An antibody Fv against a Thalassotalea DUF3718 domain-containing protein

The binder covers a surface of helices and adjoining loops on this target, where small polar and hydrophobic side chains lie between two glutamates. All structures and effects on binding described here are computed, and none is measured.

Target sequence: MKNIIISASIIVLSLTFAPQSNASSIAQSLCEFVNVDNKVRLRSFLKANKLKVRNVFNSTSCNGQNLLEFAAQRNATETGTMIIRKLSKTIVKNNLAVLSSTSLSSVAEQRVNG

Starting Fv: VH: QVKLVESGGGVVQPGRSLRLSCEASGFTIKDHFIHWVRQAPGKGLEWVAVINGNGSFEYYADSVKGRFTISRDNSKNTVFMQMDSLRAEDTAVYYCHRRFFSGNNIIAYWGQGTLVTVSS VL: DIQMTQSPSTLSASVGDRVTITCRASQFIFGNLAWYQQKPGKAPKLLIYKADKLASGVPSRFSGSGSETHFTLTISSLQPDDVATYYCQELYNFPHTFGQGTKVEIK

The predicted pose of the binder on its target:
Amino acid sequence: MKNIIISASIIVLSLTFAPQSNASSIAQSLCEFVNVDNKVRLRSFLKANKLKVRNVFNSTSCNGQNLLEFAAQRNATETGTMIIRKLSKTIVKNNLAVLSSTSLSSVAEQRVNG
Amino acid sequence: QVKLVESGGGVVQPGRSLRLSCEASGFTIKDHFIHWVRQAPGKGLEWVAVINGNGSFEYYADSVKGRFTISRDNSKNTVFMQMDSLRAEDTAVYYCHRRFFSGNNIIAYWGQGTLVTVSS
Amino acid sequence: DIQMTQSPSTLSASVGDRVTITCRASQFIFGNLAWYQQKPGKAPKLLIYKADKLASGVPSRFSGSGSETHFTLTISSLQPDDVATYYCQELYNFPHTFGQGTKVEIK
Repeated sequence: MKNIIISASIIVLSLTFAPQSNASSIAQSLCEFVNVDNKVRLRSFLKANKLKVRNVFNSTSCNGQNLLEFAAQRNATETGTMIIRKLSKTIVKNNLAVLSSTSLSSVAEQRVNG
Repeated sequence: QVKLVESGGGVVQPGRSLRLSCEASGFTIKDHFIHWVRQAPGKGLEWVAVINGNGSFEYYADSVKGRFTISRDNSKNTVFMQMDSLRAEDTAVYYCHRRFFSGNNIIAYWGQGTLVTVSS
Repeated sequence: DIQMTQSPSTLSASVGDRVTITCRASQFIFGNLAWYQQKPGKAPKLLIYKADKLASGVPSRFSGSGSETHFTLTISSLQPDDVATYYCQELYNFPHTFGQGTKVEIK
């Protein structure tokens, strides 16, 4: 199900002079905060923009990966933990294959169990 | 010393059942994924199944789905695999396996394996 | 399911040689790949995780690379202790599929 083989990027570095898309600026910011694992900036960004992770998860892609896959790839312990605790059990369960093989394994387990 | 010890292997006829056990020592299996991996004689590794810490999530390889059931008893620090309707192609050494992450470090634990032979 | 194809099936090299084993995934796995070493009669031993991260206690002559569908395990200077069968495993989707294995021998 998670066989996203895409070079179509949410983080499209427009090396041309095309303007940046508005929808991608939220996704780009979320991806960057996970990339550097800065939960303070992530929390502040969500609050300032009145965003909930669960509401933007399906529309956020980071280099062809969803936020949980990207957090797993980056071993983003701080932001990944915050995201896992804010997402539905079903979404976390659907990503256990990649989460269970990372530093996020324990928190993903706890989220799914209750 | 962290250990995983498999038991319950043996020789059985096709269509019969076996129950494998994986007992952990030196750590508690609560809150941890435990995997079963098997290896037929002279062949490669095959992933079989996984269970999460309280048993609310299970996943099986297609080759065993509907015949094998993974379960756990955390009070005994043990994971089980009930193997029903055994076939000759289920003949293998069965390993239980766990990966543990501490910060950016990873440690893999494997049991010694238990041999299941399915033959007439 | 993700198919993992290893090559070569068998590799013979001399002590001190640089050895390269490859693993190809049937789809992008975004670096979610592990490498294992297995000696006869023993359980596998984790060498590499996340494609290029060395597991604790593994000698530095082992290294991994890859990011898309093509992954390599390299032994920079083959030692007698490295005679074993090597497996890749994707950790992206269940089932966590293994490659077929590569047997490394010394001439």

Numbering runs sequentially along each chain, without an antibody numbering scheme. Binder residues are labelled VH or VL, and all others belong to the target. Initially, VH CDR-H2 faces Glu109 and Asn113, CDR-H3 meets the Ser101–Ser103 loop, and VL reaches Gly64, Gln65, Glu69, Ala72 and Ala97. Each design is compared with the baseline, the best design so far, which at first is the starting Fv.

Design 1. Swapping in lysine in place of VH Gly53, phenylalanine in place of VL Leu91 and arginine in place of VL Tyr92 is predicted to leave a far weaker binder. In the baseline, the VH Gly53 backbone hydrogen-bonds to Glu109, VL Leu91 rests against Ser101, and VL Tyr92 both packs and hydrogen-bonds with Glu69. The variant has no reliable placement on the target. Positive charges near the two glutamates may not make up for a poorer fit.

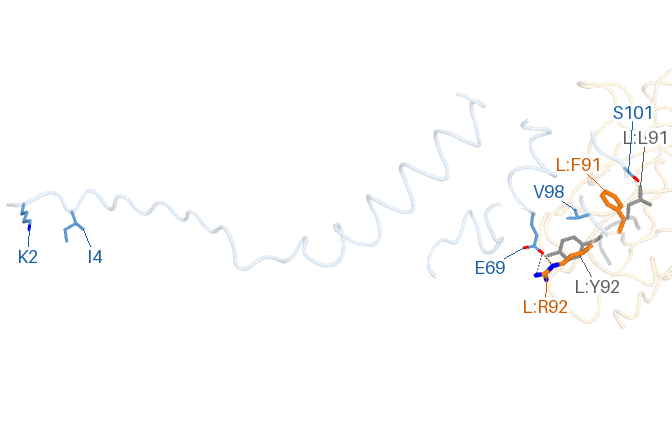
VL Arg92 and VL Phe91 with Glu69, Val98 and Ser101; close-ups show old side chains in gray, new ones in orange and target residues in blue. These views use one predicted model apiece and draw its polar contacts as dashes; a bond that most other predictions lack is treated as absent in the text.

Design 2. With lysine in place of both VH Glu58 and VH Phe100, and leucine in place of VL Asn93, the binder may well bind more avidly, and this prediction makes it the new baseline. Neither VH position holds a lasting contact before or after, and VL residue 93 only grazes Ala97 either way. The contacts do not explain the gain.

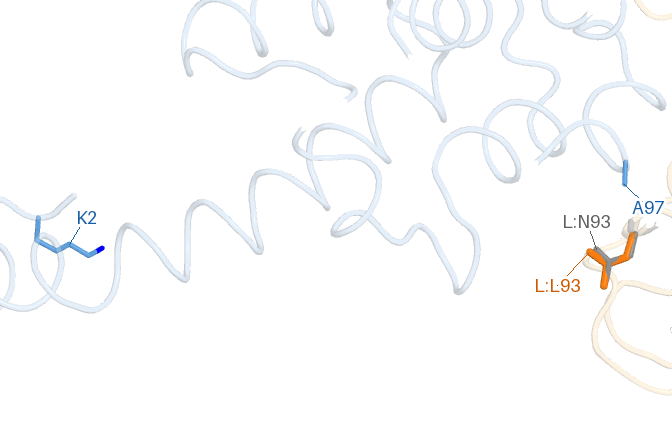
Leucine in place of VL Asn93, with Lys2 and Ala97.

Design 3. What arginine in place of VH Ser56, isoleucine in place of VH Phe57 and leucine in place of VH Asn104 do, basically, is leave predicted binding about as it was. VH Ile57 keeps the packing against Lys93 and Leu96 and adds Val112, suggesting that an aliphatic side chain can serve here. VH Leu104 settles against Asn75, which the asparagine only brushes, while VH Arg56 remains peripheral. The added contacts bring no net gain, so the baseline stays.

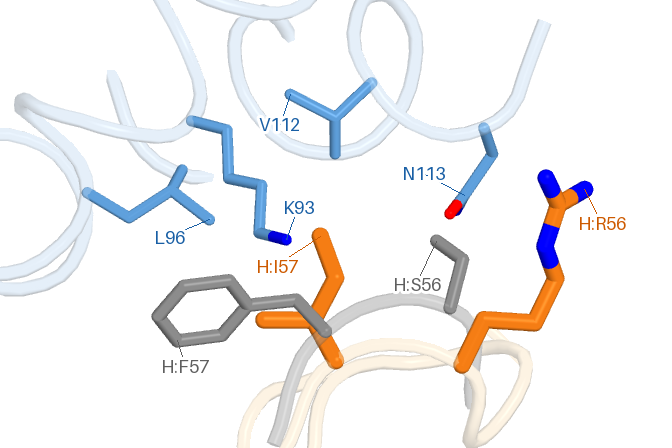
VH Ile57 and VH Arg56 with Lys93, Leu96, Val112 and Asn113.

Design 4. For the variant with aspartate in place of VH Phe101, glycine in place of VH Asn104 and lysine in place of VL Phe30, computed affinity is far lower. Two aromatic contacts are given up together: VH Phe101 on the Ser101–Ser103 loop and VL Phe30 on Gly64 and Gln65. Either loss, or extra loop flexibility from glycine, could explain why no dependable complex emerges. The substitutions are dropped.

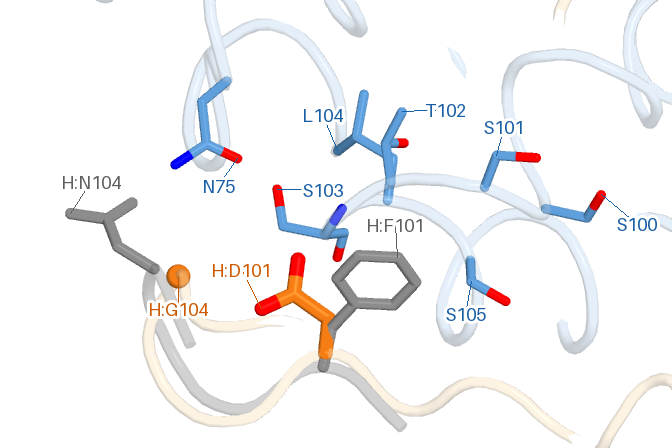
Overlay of VH Asp101 and VH Gly104, with Asn75 and the Ser100–Ser105 stretch.

Design 5. The variant with leucine in place of VH Phe101, serine in place of VH Asn104 and isoleucine in place of VL Tyr92 looks like a much worse binder in the prediction. Its position on the target is uncertain. Leucine lacks the flat ring that lies against the serine-rich loop, and isoleucine cannot supply the tyrosine's hydrogen bond to Glu69, so hydrophobicity alone may not be enough. The baseline is unchanged.

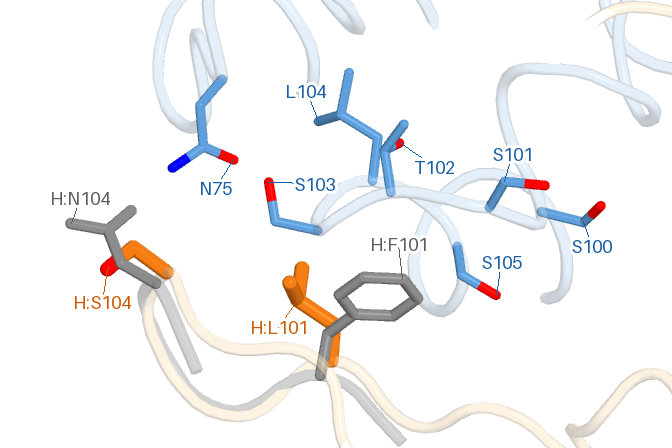
Overlay of VH Leu101 and VH Ser104, with Asn75 and the Ser100–Ser105 stretch.

Design 6. The variant with isoleucine in place of VH Phe33, tyrosine in place of VH Gly53 and leucine in place of VH Gly103 is expected to show far weaker binding. It finds no convincing fit and is set aside. VH Phe33 normally covers Leu96 and Ser100, while the glycines lie beside Glu109 and Ser103. Bulky replacements for glycine could crowd the target or distort the loops.

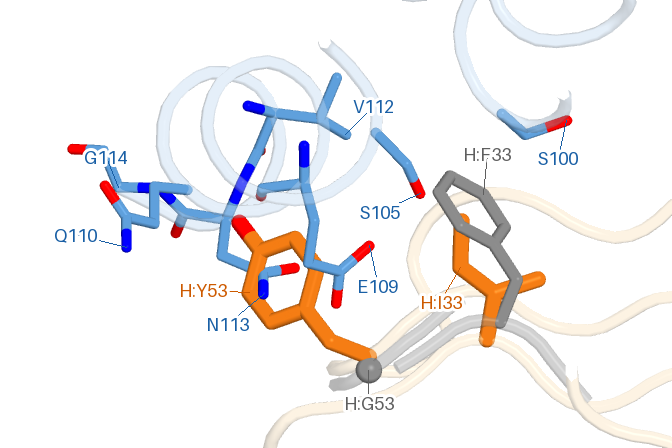
Overlay of VH Ile33 and VH Tyr53, with Ser100, Ser105, Glu109 and Asn113.

Design 7. Swapping in serine in place of VH Gly53, tyrosine in place of VH Phe101 and phenylalanine in place of VL Lys50 is predicted to weaken binding sharply, with no trustworthy arrangement of the complex. The VH changes are modest, though even serine may be too large beside Glu109. Phenylalanine also removes the amine with which VL Lys50 can hydrogen-bond to the Ala72 backbone. None of the three is kept.

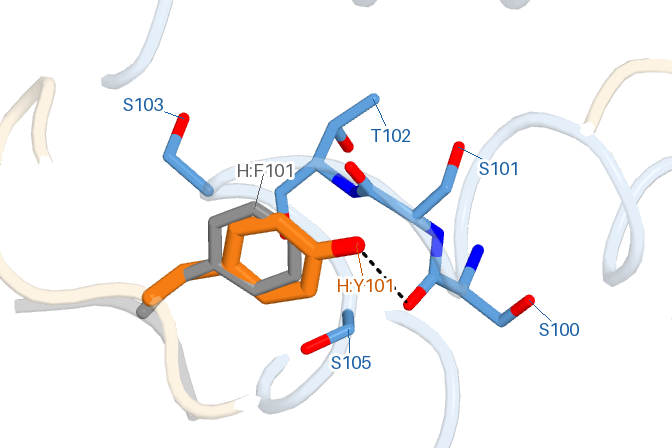
Tyrosine in place of VH Phe101, with Ser100, Ser101, Thr102 and Ser103.

Design 8. With histidine in place of VL Leu91, glycine in place of VL Tyr92 and tryptophan in place of VL Leu93, the modelled binder may well bind far less avidly. This rewrites the part of CDR-L3 that meets Ser101, Glu69 and Ala97, and no clear binding mode remains. Losing the tyrosine is a plausible cause, although it never changes alone. The baseline stands.

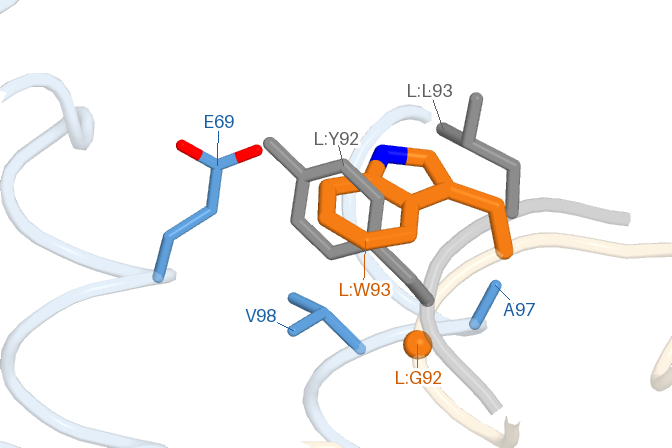
VL Gly92 and VL Trp93 with Glu69, Ala97 and Val98.

Design 9. What lysine in place of VH Asn52, aspartate in place of VL Lys50 and asparagine in place of VL Leu91 do is greatly reduce predicted binding. The Fv no longer docks reliably, and the design is discarded. In the baseline, VH Asn52 packs against Glu109 and hydrogen-bonds to Asn113, in a space that may be too tight for lysine. Aspartate cannot replace VL Lys50 as a donor to the Ala72 backbone, and asparagine makes the contact facing Ser101 polar.

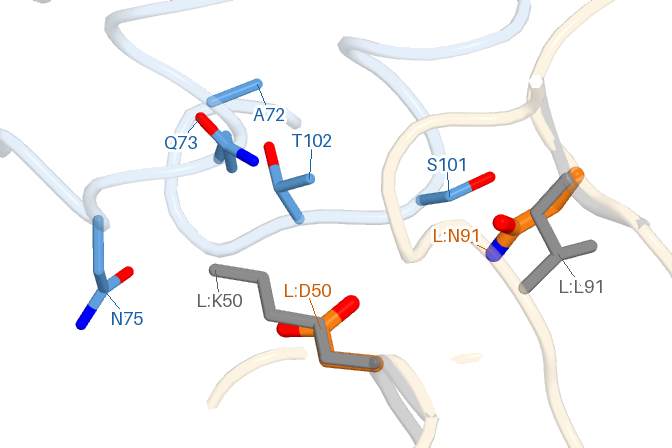
Overlay of VL Asp50 and VL Asn91, with Ala72, Gln73, Asn75 and Ser101.

Design 10. For the variant with serine in place of VH Asn52, alanine in place of VH Asn54 and glutamate in place of VH Phe101, computed affinity is far higher, and it becomes the baseline. Both asparagines give up hydrogen bonds to Asn113. Instead, VH Ser52 and the backbones of VH Ala54, Gly55 and Ser56 hydrogen-bond to Glu109, suggesting that smaller side chains let the loop close around the carboxylate. VH Glu101 trades the ring's packing for a hydrogen bond and packing with Asn75, plus a backbone-to-backbone bond with Ser101. Its reach may matter, since the shorter aspartate fares differently in design 4, albeit with other partners. Meanwhile VH Phe33 shifts from Leu96 to Ser105, and VL Leu91 leaves Ser101. The gain cannot be assigned to one substitution.

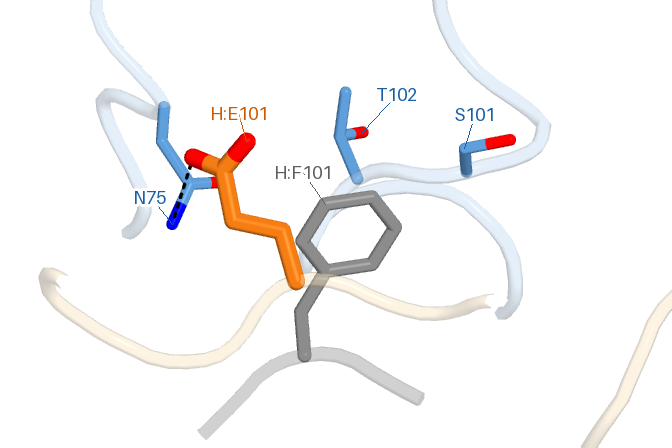
Overlay of glutamate in place of VH Phe101, with Asn75, Ser101 and Thr102.

Design 11. The variant with glutamate in place of VL Phe30 and isoleucine in place of both VL Asn32 and VL Leu91 looks like a far worse binder by prediction, and is not kept. Its placement is unresolved. VL Asn32 and Leu91 make only glancing contacts in the baseline, so the ring lost from Gly64 and Gln65 is the most visible suspect. The branched isoleucines could also disturb the loops.

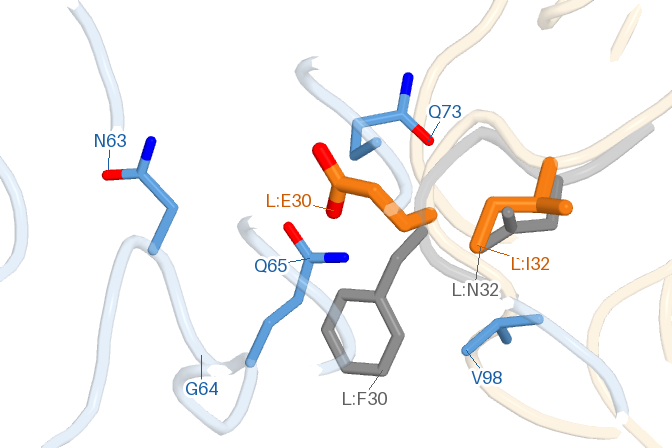
Overlay of VL Glu30 and VL Ile32, with Gly64, Gln65, Gln73 and Val98.

Design 12. The variant with threonine in place of VH Ser52, tryptophan in place of VH Phe57 and proline in place of VL Phe30 is expected to show weaker binding, so the baseline stays. Threonine preserves the contacts with Glu109, and tryptophan adds Val112 packing and a hydrogen bond to Asn113. Proline packs against Gln65 and makes a backbone hydrogen bond there, but leaves Gly64 uncovered. Elsewhere, VH Arg99 loses its bond to Ser101 and VL Tyr92 leaves Val98, while VH Asp31 and VL His96 gain contacts with Ser106 and Ala97, respectively. The losses apparently outweigh the additions.

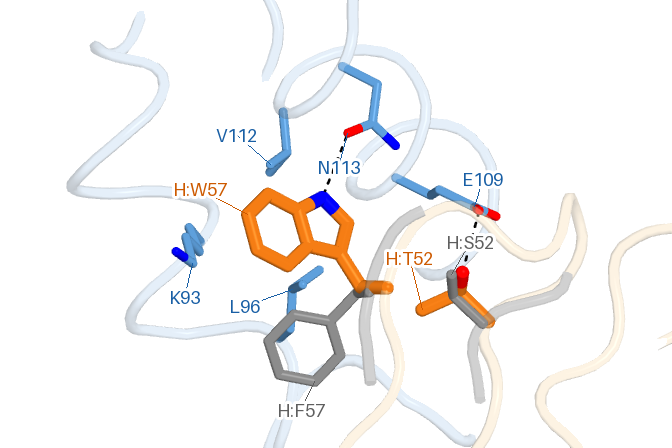
VH Trp57 and VH Thr52 with Lys93, Leu96, Glu109, Val112 and Asn113.

Design 13. Swapping in tryptophan in place of VH Phe33, leucine in place of VH Arg99 and serine in place of VL Asp52 is predicted to give a stronger binder, which becomes the baseline. The larger ring regains Leu96 while keeping Ser100 and Ser105. VH Leu99 packs against Ser101 without the arginine's hydrogen bond, so that bond seems dispensable. VL residue 52 has no persistent contact in either form. VL His96 gains packing on Ala97, while VH Phe57, VL Tyr92 and VL Phe94 lose it on Lys93, Val98 and Leu96, respectively. Broader coverage by tryptophan is a plausible but untested explanation.

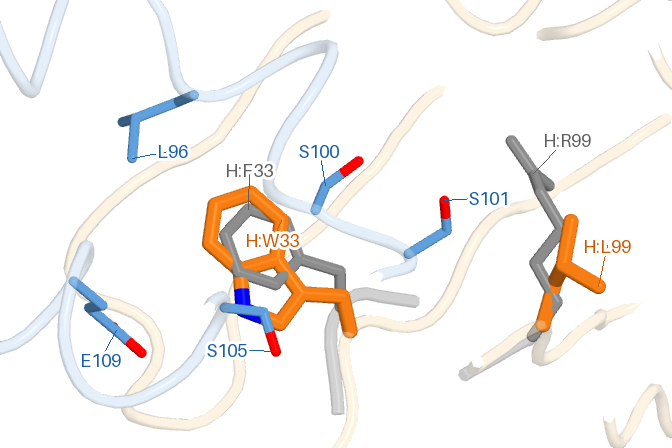
VH Trp33 and VH Leu99 with Leu96, Ser100, Ser101, Ser105 and Glu109.

Design 14. With valine in place of VH Ser52, asparagine in place of VL Phe30 and aspartate in place of VL Tyr92, the modelled binder may well bind far less avidly. No credible complex forms, and the baseline stays. Valine has no hydroxyl for Glu109, asparagine offers less surface to Gly64 and Gln65, and aspartate would bring a like charge toward Glu69. Any of these could contribute.

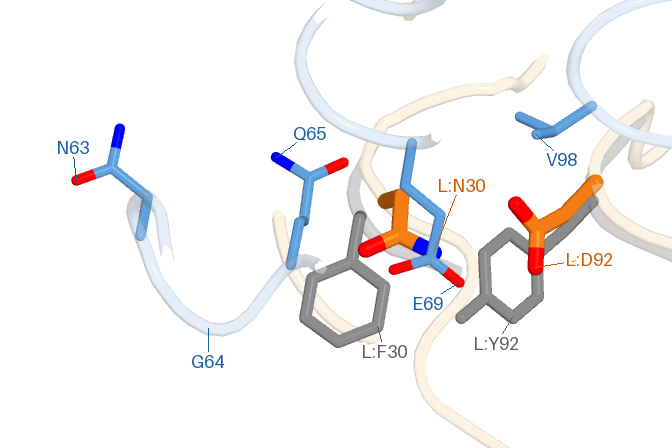
Overlay of VL Asp92 and VL Asn30, with Gly64, Gln65, Glu69 and Val98.

Design 13 is the best overall, carrying the substitutions of designs 2, 10 and 13. It is predicted to bind far better than the starting Fv, with a confidently modelled interface.

Final Fv: VH: QVKLVESGGGVVQPGRSLRLSCEASGFTIKDHWIHWVRQAPGKGLEWVAVISGAGSFKYYADSVKGRFTISRDNSKNTVFMQMDSLRAEDTAVYYCHRLKESGNNIIAYWGQGTLVTVSS VL: DIQMTQSPSTLSASVGDRVTITCRASQFIFGNLAWYQQKPGKAPKLLIYKASKLASGVPSRFSGSGSETHFTLTISSLQPDDVATYYCQELYLFPHTFGQGTKVEIK

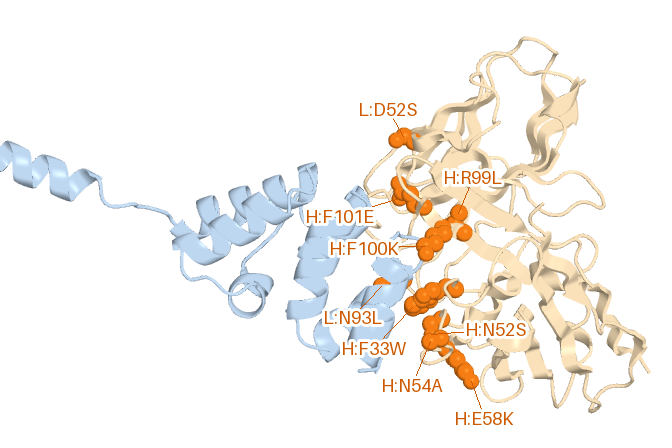
The final complex, with the target in pale blue, the binder in pale orange and side chains that differ from the start as orange spheres.

On this target, the predictions favor a compact CDR-H2 that surrounds Glu109 with hydrogen bonds: serine at VH 52, glycine at VH 53 and small residues at VH 54–56. They favor a large aromatic at VH 33 across Leu96, Ser100 and Ser105, with a hydrophobic side chain at VH 57 against Leu96. Around Ser101, they favor leucine at VH 99, a glutamate at VH 101 that also reaches Asn75, and the hydrogen bonds of framework VL Tyr49. The remaining VL contacts to preserve are Phe30 on Gly64 and Gln65, Lys50 donating to the Ala72 and Gln73 backbones, Tyr92 bonding to Glu69, and Phe94 and His96 on Ala97.

The predictions disfavor bulk at VH 52 or 53, and every design that replaces VL Phe30, Lys50, Leu91 or Tyr92 is computed to bind worse. Because substitutions always come in groups, these preferences at individual positions remain inferences.